# Designing a minibinder for ribokinase

The target is ribokinase from Gammaproteobacteria: MQNAGSLVVLGSINADHILNLQSFPTPGETVTGNHYQVAFGGKGANQAVAAGRSGANIAFIACTGDDSIGESVRQQLATDNIDITPVSVIKGESTGVALIFVNGEGENVIGIHAGANAALSRRWWKRNVSVLPTRQHY

The starting binder is: MELEIRRDGDTATVRIDGDVIELVRTDKGFEPRDNLPEGLSFSVRPLAPDVIVIDLPDEPYDQINEIIYRFPAEQ

Folding the sequences together gives this model.
Amino acid sequence: MQNAGSLVVLGSINADHILNLQSFPTPGETVTGNHYQVAFGGKGANQAVAAGRSGANIAFIACTGDDSIGESVRQQLATDNIDITPVSVIKGESTGVALIFVNGEGENVIGIHAGANAALSRRWWKRNVSVLPTRQHY
Amino acid sequence: MELEIRRDGDTATVRIDGDVIELVRTDKGFEPRDNLPEGLSFSVRPLAPDVIVIDLPDEPYDQINEIIYRFPAEQ
């Protein structure tokens, strides 16, 4: 049996709200889209899931809000065999969101709200990143 | 996205979507063998003798996005 590496992803969790439309609205304009979806995202998390399916132990260090969106994201990550114990739930914060418009040419315009993700950035930098989070406890 | 990490003794490679960084072992750990070319989508730095950090810019979100990888113990 081959020993697989250990992988820790430190990154954001967003709910991506994606609206497909023909052209981007201009200020004051209302445009009707033709398809809408919510995807749970974050480049690091998606990359870690894809890589870790080759057998690596994966832990994800991230933050979500205490909202229903955050709960849904945590549940979905847990079904992907990721150790989500280091995902912190930040009371009083919303889970990060991205509002994504994709036009008929495949270009996008994105607005974001960092929400709980901001708590990760401040806490992690102040404690120095460590492979073994001795100060992060548990 | 495609992430592949391989190790061969005192050398290793990290590949993401066609960009490749070759690593060699030094007293700090696994470091890039050469100066990194311009235009790469990621960078790699040692954190400990058997641990690397892969820095991935999280555009458009402009948030922290890092992968910390510990190589398995050698046989």

Every structure and effect described here is a computed prediction, and none rests on a binding measurement.

1. The first candidate makes the substitution Leu56Ile in a binder loop, where the leucine only grazes the target's Gln47. Against the reference, meaning the best design so far and for now the starting one, predicted stability is essentially unchanged. Isoleucine grazes Gln47 too, and the binder's Asp58 comes to rest against target Lys43. Trading similar hydrophobic side chains at so light a contact probably matters little, and the leucine stays.

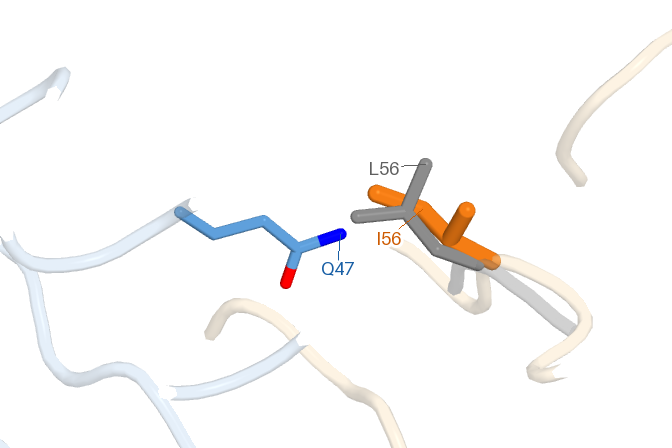
Leu56Ile beside target Gln47, with the old side chain in gray, the new one in orange and target residues in blue. In every panel, a dashed line is a polar contact in that particular model; only those that persist from model to model count as bonds in the text.

2. Ile64Ala shortens a binder loop residue that lies against the target's Leu10 and Ser121. The complex is predicted to be about as stable as before, so the reference stands. Alanine only brushes target Leu10, Gly11 and Arg122, but the binder's Asn65 gains a hydrogen bond to the backbone of target Ser12, and Asp58 meets target Lys43. These contacts may offset the lost packing.

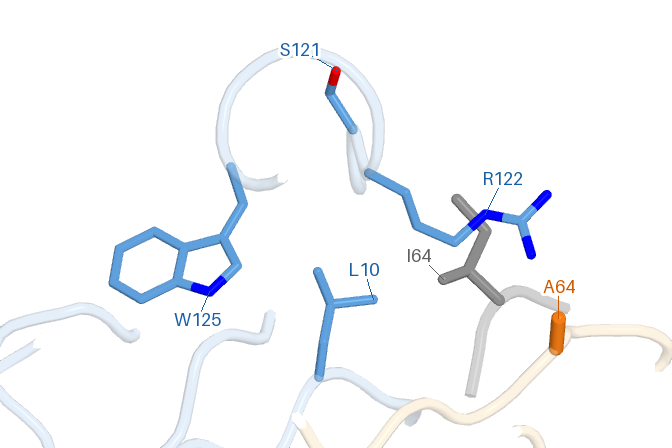
Ile64Ala with target Leu10, Ser121, Arg122 and Trp125.

3. Next door in the same loop, Gln63Arg replaces a glutamine that rests on the target's Asn117. This is predicted to leave stability much as it is, and it is not kept. The arginine makes only glancing contact with target Ala118, Leu120 and Arg122, suggesting that its extra length and positive charge find no useful partner.

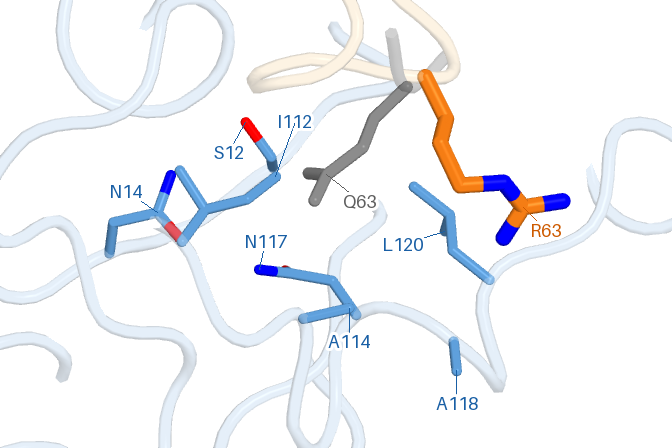
Ile64's neighboring substitution, Gln63Arg, among target residues including Asn117, Ala118 and Leu120.

4. This candidate combines Ile64Leu with Ile67His. Ile64 sits against the target's Leu10 and Ser121, while Ile67, on the binder strand that pairs with the target, contacts Leu7 and Gln47. Together the substitutions are predicted to destabilize the complex, and both are dropped. No reliable bound arrangement emerges. A polar histidine may suit target Leu7 poorly, or leucine's different branching may disturb the loop, but the two effects cannot be separated.

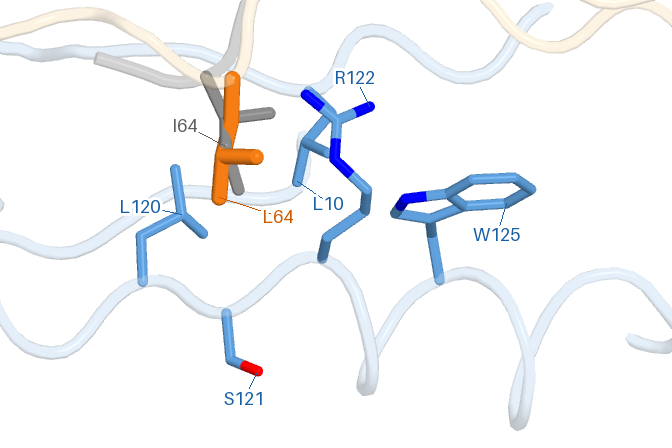
Ile64Leu with target Leu10, Leu120, Ser121, Arg122 and Trp125.

5. Tyr61Leu and Pro72Thr alter the loops on either side of that strand. Tyr61 hydrogen-bonds to the target's Asp16 and lies on Ala98 and Ile112; Pro72 covers target Asn3, Ala4 and Gly5. The prediction is a less stable complex, so the reference holds. The binder's position becomes uncertain. Leucine lacks tyrosine's ring and hydroxyl, and threonine lacks proline's rigidity, so either could be responsible.

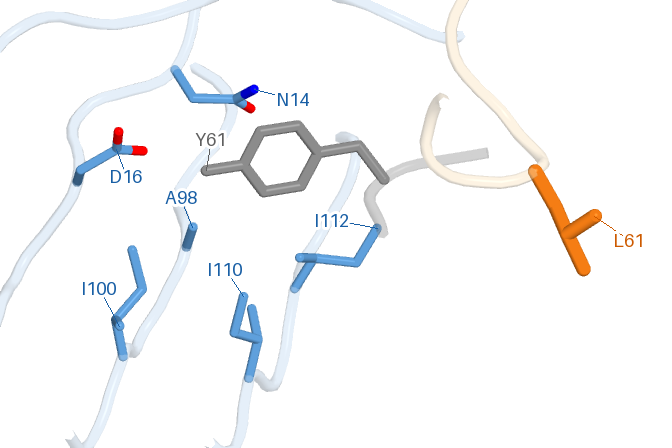
Tyr61Leu, laid onto the earlier design's pose, with target residues including Asp16, Ala98 and Ile112.

6. Glu66Thr and Tyr69Phe both fall on the binder's pairing strand. Glu66 shares a backbone hydrogen bond with the target's Leu10, and Tyr69 rests on target Gly5 and Leu7. The pair is predicted neither to stabilize nor to destabilize the complex appreciably, and is set aside. Thr66 keeps the backbone bond, while Phe69 keeps the ring's contacts and adds target Ser6. Both residues suit β-strands, which probably helps preserve the pairing.

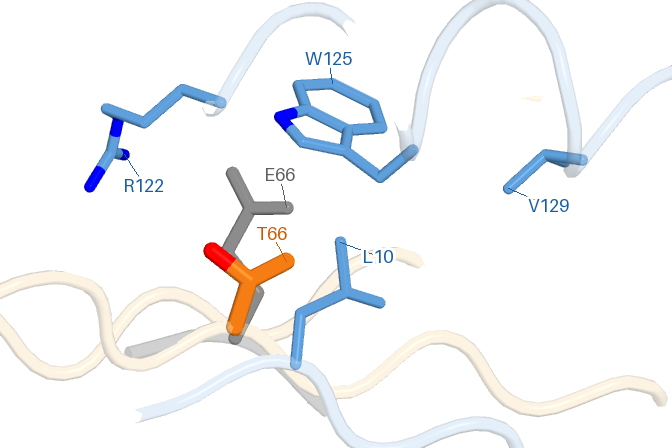
Glu66Thr with target Leu10, Arg122, Trp125 and Val129.

7. Leu56Tyr puts an aromatic ring where the binder's leucine just reaches target Gln47. Predicted stability hardly moves, and the starting design remains the reference. The tyrosine lies against target Lys43 and Gln47 and hydrogen-bonds to the latter. The binder's Arg6 and Asp58 also pick up target Gln2 and Lys43, respectively. These additions bring no evident benefit, a reminder that a busier interface need not be a better one.

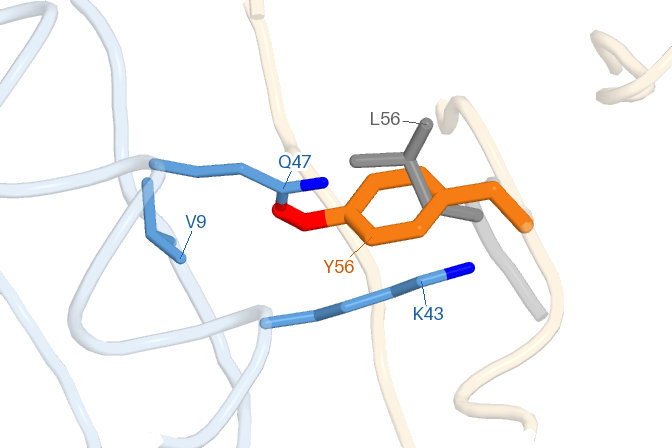
Leu56Tyr with target Val9, Lys43 and Gln47.

8. Pro60Glu replaces a loop proline that touches the target's Ile110, and Ile68Val trims a strand residue whose backbone bonds to target Val8. This candidate is predicted to stabilize the complex and becomes the reference, carrying both substitutions forward. Glu60 has no lasting contact with the target. Val68 keeps the backbone bond and settles against target Trp125 and Leu132. The binder's Leu56 backbone now hydrogen-bonds to target Lys43, Asp58 leans on that lysine, and Tyr69 reaches target Ser6. A smaller residue may seat the strand better, or removing proline may relax the loop; neither substitution can take the credit alone.

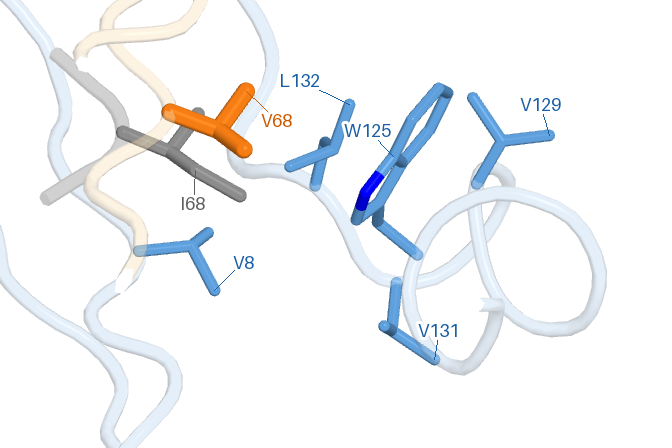
Ile68Val with target Val8, Trp125, Val129, Val131 and Leu132.

9. Next comes Glu66Tyr. In the new reference, the binder's Glu66 pairs with and lies against target Leu10, forms a salt bridge with Arg122 and hydrogen-bonds to Trp125. The substitution is predicted to destabilize the complex strongly and is rejected. The binder has no dependable placement. Losing the salt bridge while adding a bulky ring may be too much in this setting, although threonine, also uncharged, was tolerated on the starting design in candidate 6.

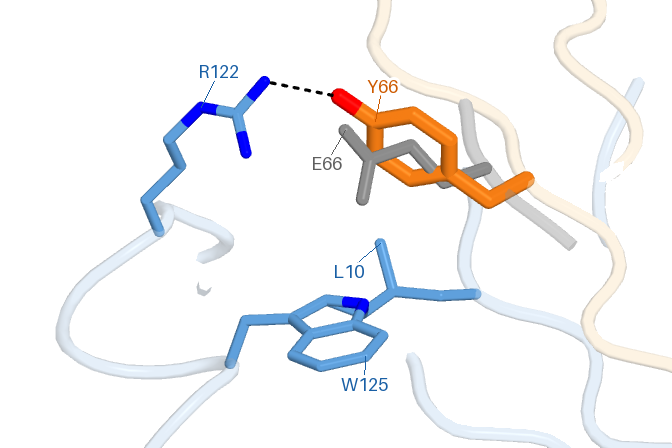
Glu66Tyr with target Leu10, Arg122 and Trp125.

10. Leu56Glu introduces a negative charge at the loop position whose backbone now bonds to the target's Lys43. A large loss of stability is predicted, so leucine remains. The glutamate does form a salt bridge with Lys43 and a hydrogen bond to target Gln47, and the binder's Glu66 gains packing on target Trp125. However, the binder's Ile64 loses its hold on target Leu10, Leu120 and Arg122. Since uncharged isoleucine and tyrosine were tolerated earlier, the charge may pull the loop out of position or be costly to bury.

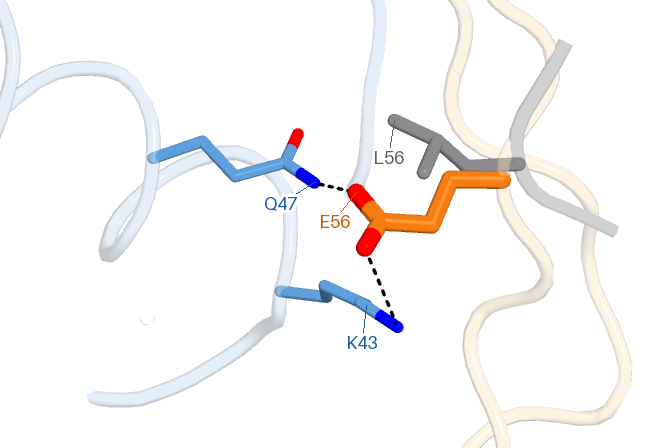
Leu56Glu with target Lys43 and Gln47.

11. Asn65His changes the binder residue just before the pairing strand. The asparagine hydrogen-bonds to the target's Gln47 and Leu10 backbone, and rests against Lys43. The complex is predicted to be far less stable, and the reference is retained. Histidine instead contacts target Gly11, Ser12, Lys43 and Gly44, hydrogen-bonding to Ser12 and Gly44. The binder's Tyr61 and Arg70 gain bonds to target Asp16 and Thr134, but Leu56 loses its bond to target Lys43 and Val68 leaves target Leu132. The ring seems to shift the binder away from a fit that the compact amide supports.

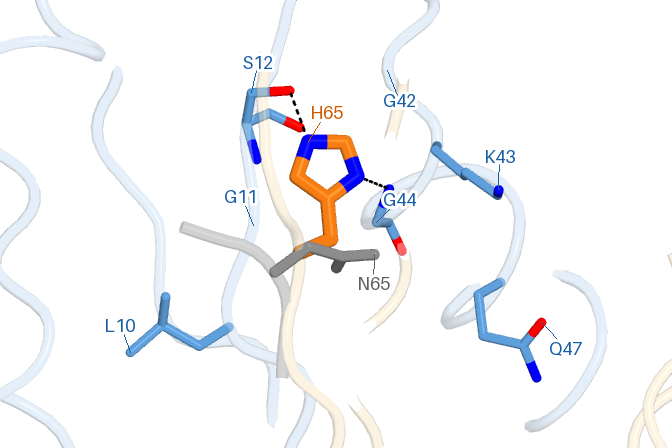
Asn65His with target residues including Leu10, Ser12, Lys43, Gly44 and Gln47.

12. Ile64Tyr enlarges a binder side chain that now nestles among the target's Leu10, Leu120, Ser121 and Arg122. It is predicted to destabilize the complex sharply and goes no further. No convincing bound structure results. Given that alanine was tolerated on the starting design, this site probably accepts a smaller residue more readily than a large, rigid ring.

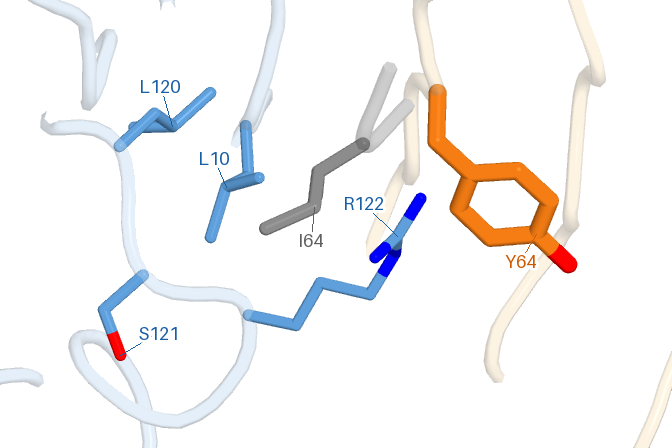
Ile64Tyr with target Leu10, Leu120, Ser121 and Arg122.

13. Leu3Met changes a residue on the binder's first strand that skims target Leu7. It comes with Glu66Arg, which replaces the glutamate engaging target Leu10, Arg122 and Trp125. Predicted stability falls steeply, and neither is adopted. The model cannot place the binder with confidence. Repulsion between the new arginine and target Arg122 is a plausible cause, though the methionine's share is unknown.

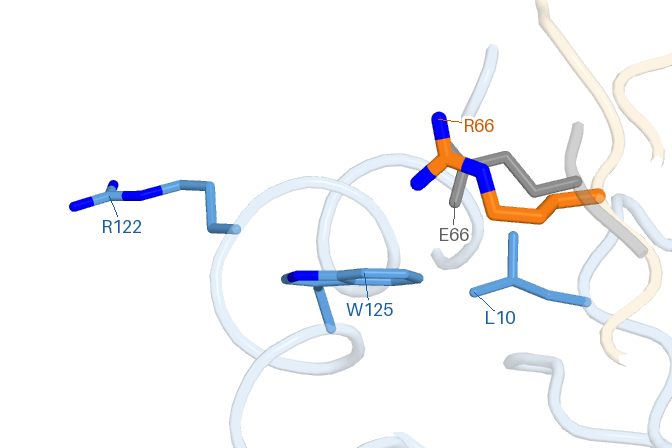
Glu66Arg with target Leu10, Arg122 and Trp125.

14. Arg70Lys keeps the positive charge at the far end of the pairing strand. The binder's arginine pairs with the backbone of target Ser6 and also hydrogen-bonds to the backbone of Pro133. The substitution is predicted to destabilize the complex severely, so arginine stays. Lysine preserves the Ser6 pairing and lies on target Leu132, but misses Pro133. Although the binder's Glu66 gains packing on target Trp125, Leu56 and Asn65 lose their bonds to target Lys43 and Leu10. Arginine's longer reach and broad guanidinium group may help hold the whole strand in place.

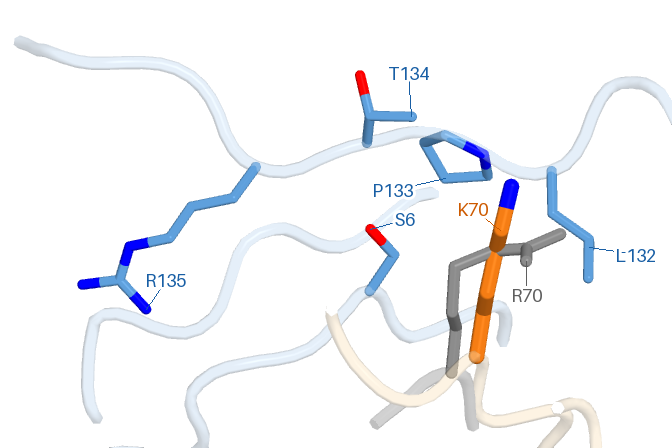
Arg70Lys with target Ser6, Leu132, Pro133, Thr134 and Arg135.

15. Arg45Glu reverses a charge on another binder strand, where the arginine has only faint contact with target Trp125. The reversal is predicted to stabilize the complex, and this candidate takes over as the reference. Glu45 makes no persistent target contact itself, but the binder's Asp55 gains a salt bridge with target Arg122. The benefit is probably indirect, with a more negative binder surface better suiting that positive residue.

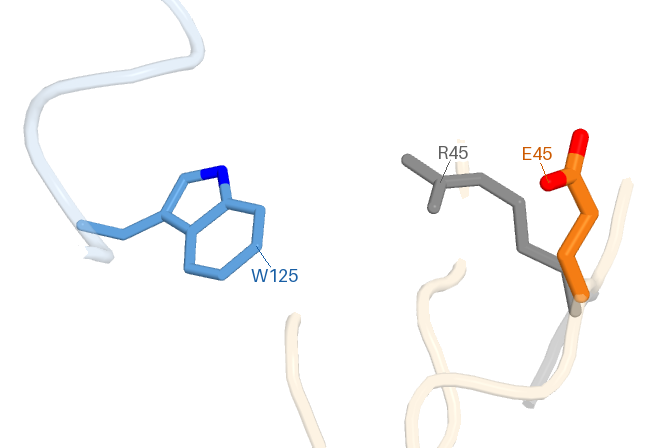
Arg45Glu beside target Trp125.

16. Glu66Tyr is tried again, now with Glu45 present. The binder's Glu66 pairs with target Leu10, lies against Leu10 and Arg122, and forms a salt bridge with Arg122. This time the substitution is predicted to stabilize the complex, and it enters the reference. Tyrosine keeps the backbone pairing and the packing on both residues. The binder's Pro57 gains a backbone hydrogen bond to target Lys43, while Asp55 and Ile64 let go of target Arg122. The only sequence difference from candidate 9 is Arg45Glu. Perhaps removing that arginine makes room for the ring, or Glu45 supplies negative charge that position 66 no longer needs to carry.

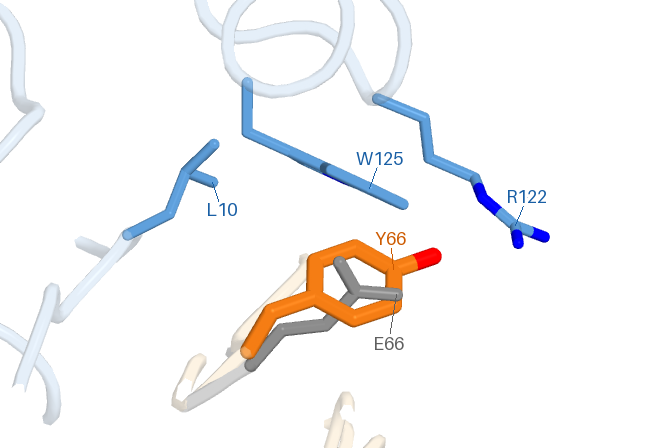
Glu66Tyr on the Glu45 background, with target Leu10, Arg122 and Trp125.

17. Gln63Asn shortens a binder loop side chain that lightly touches the target's Ser12, Ala114 and Asn117. A less stable complex is predicted, and glutamine is kept. Asparagine makes the same faint contacts, so these do not explain the result. The binder's Ile64 loses target Leu10, however, and Tyr66 loses target Arg122. Asparagine's different backbone preferences may reshape the loop in a way that the longer arginine of candidate 3 does not.

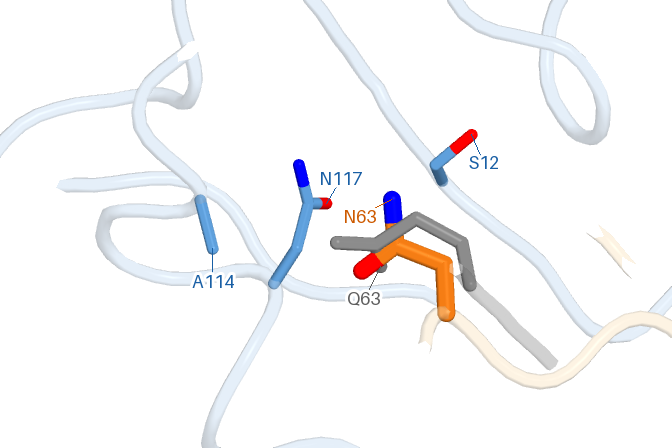
Gln63Asn with target Ser12, Ala114 and Asn117.

The best design overall is candidate 16, which carries Arg45Glu, Pro60Glu, Glu66Tyr and Ile68Val. Its interface is modelled with confidence, and its complex is predicted to be much more stable than the starting one.

Its sequence is: MELEIRRDGDTATVRIDGDVIELVRTDKGFEPRDNLPEGLSFSVEPLAPDVIVIDLPDEEYDQINYIVYRFPAEQ

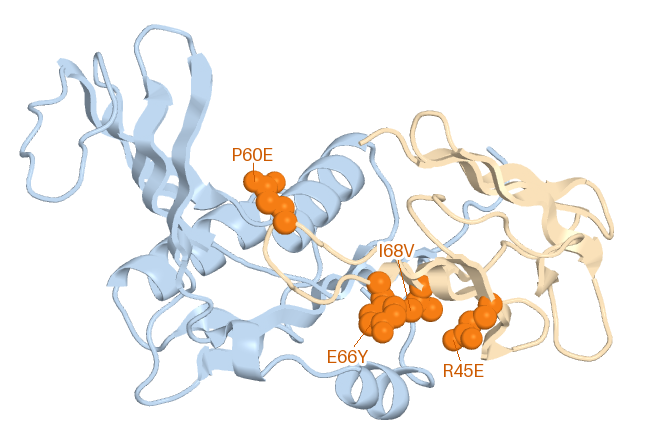
The whole final complex, with the target in pale blue, the binder in pale orange and side chains that differ from the start as orange spheres.

For this target, the predictions favor a binder strand whose positions 66, 68 and 70 pair with the backbone of target Leu10, Val8 and Ser6. They favor arginine over lysine at 70, an aromatic ring at 69 against target Leu7, and tyrosine at 66 against target Arg122, provided Glu45 accompanies it. Val68, introduced together with Glu60, joins the binder's Val51 and Val53 in covering the hydrophobic patch at target Trp125 and Leu132.

In the preceding loop, the predictions favor an uncharged residue at 56 near target Lys43, glutamine over asparagine at 63, a modest hydrophobic side chain at 64, and asparagine at 65 to link target Leu10 and Gln47. Tyr61, Ile67 and Pro72 are worth retaining, although each was changed only as part of a pair. The choices to avoid are glutamate at 56, bulky rings at 64 and 65, and probably positive charge at 45 and 66. Above all, the predictions favor keeping strand and loop seated together over adding a salt bridge or hydrogen bond that displaces them.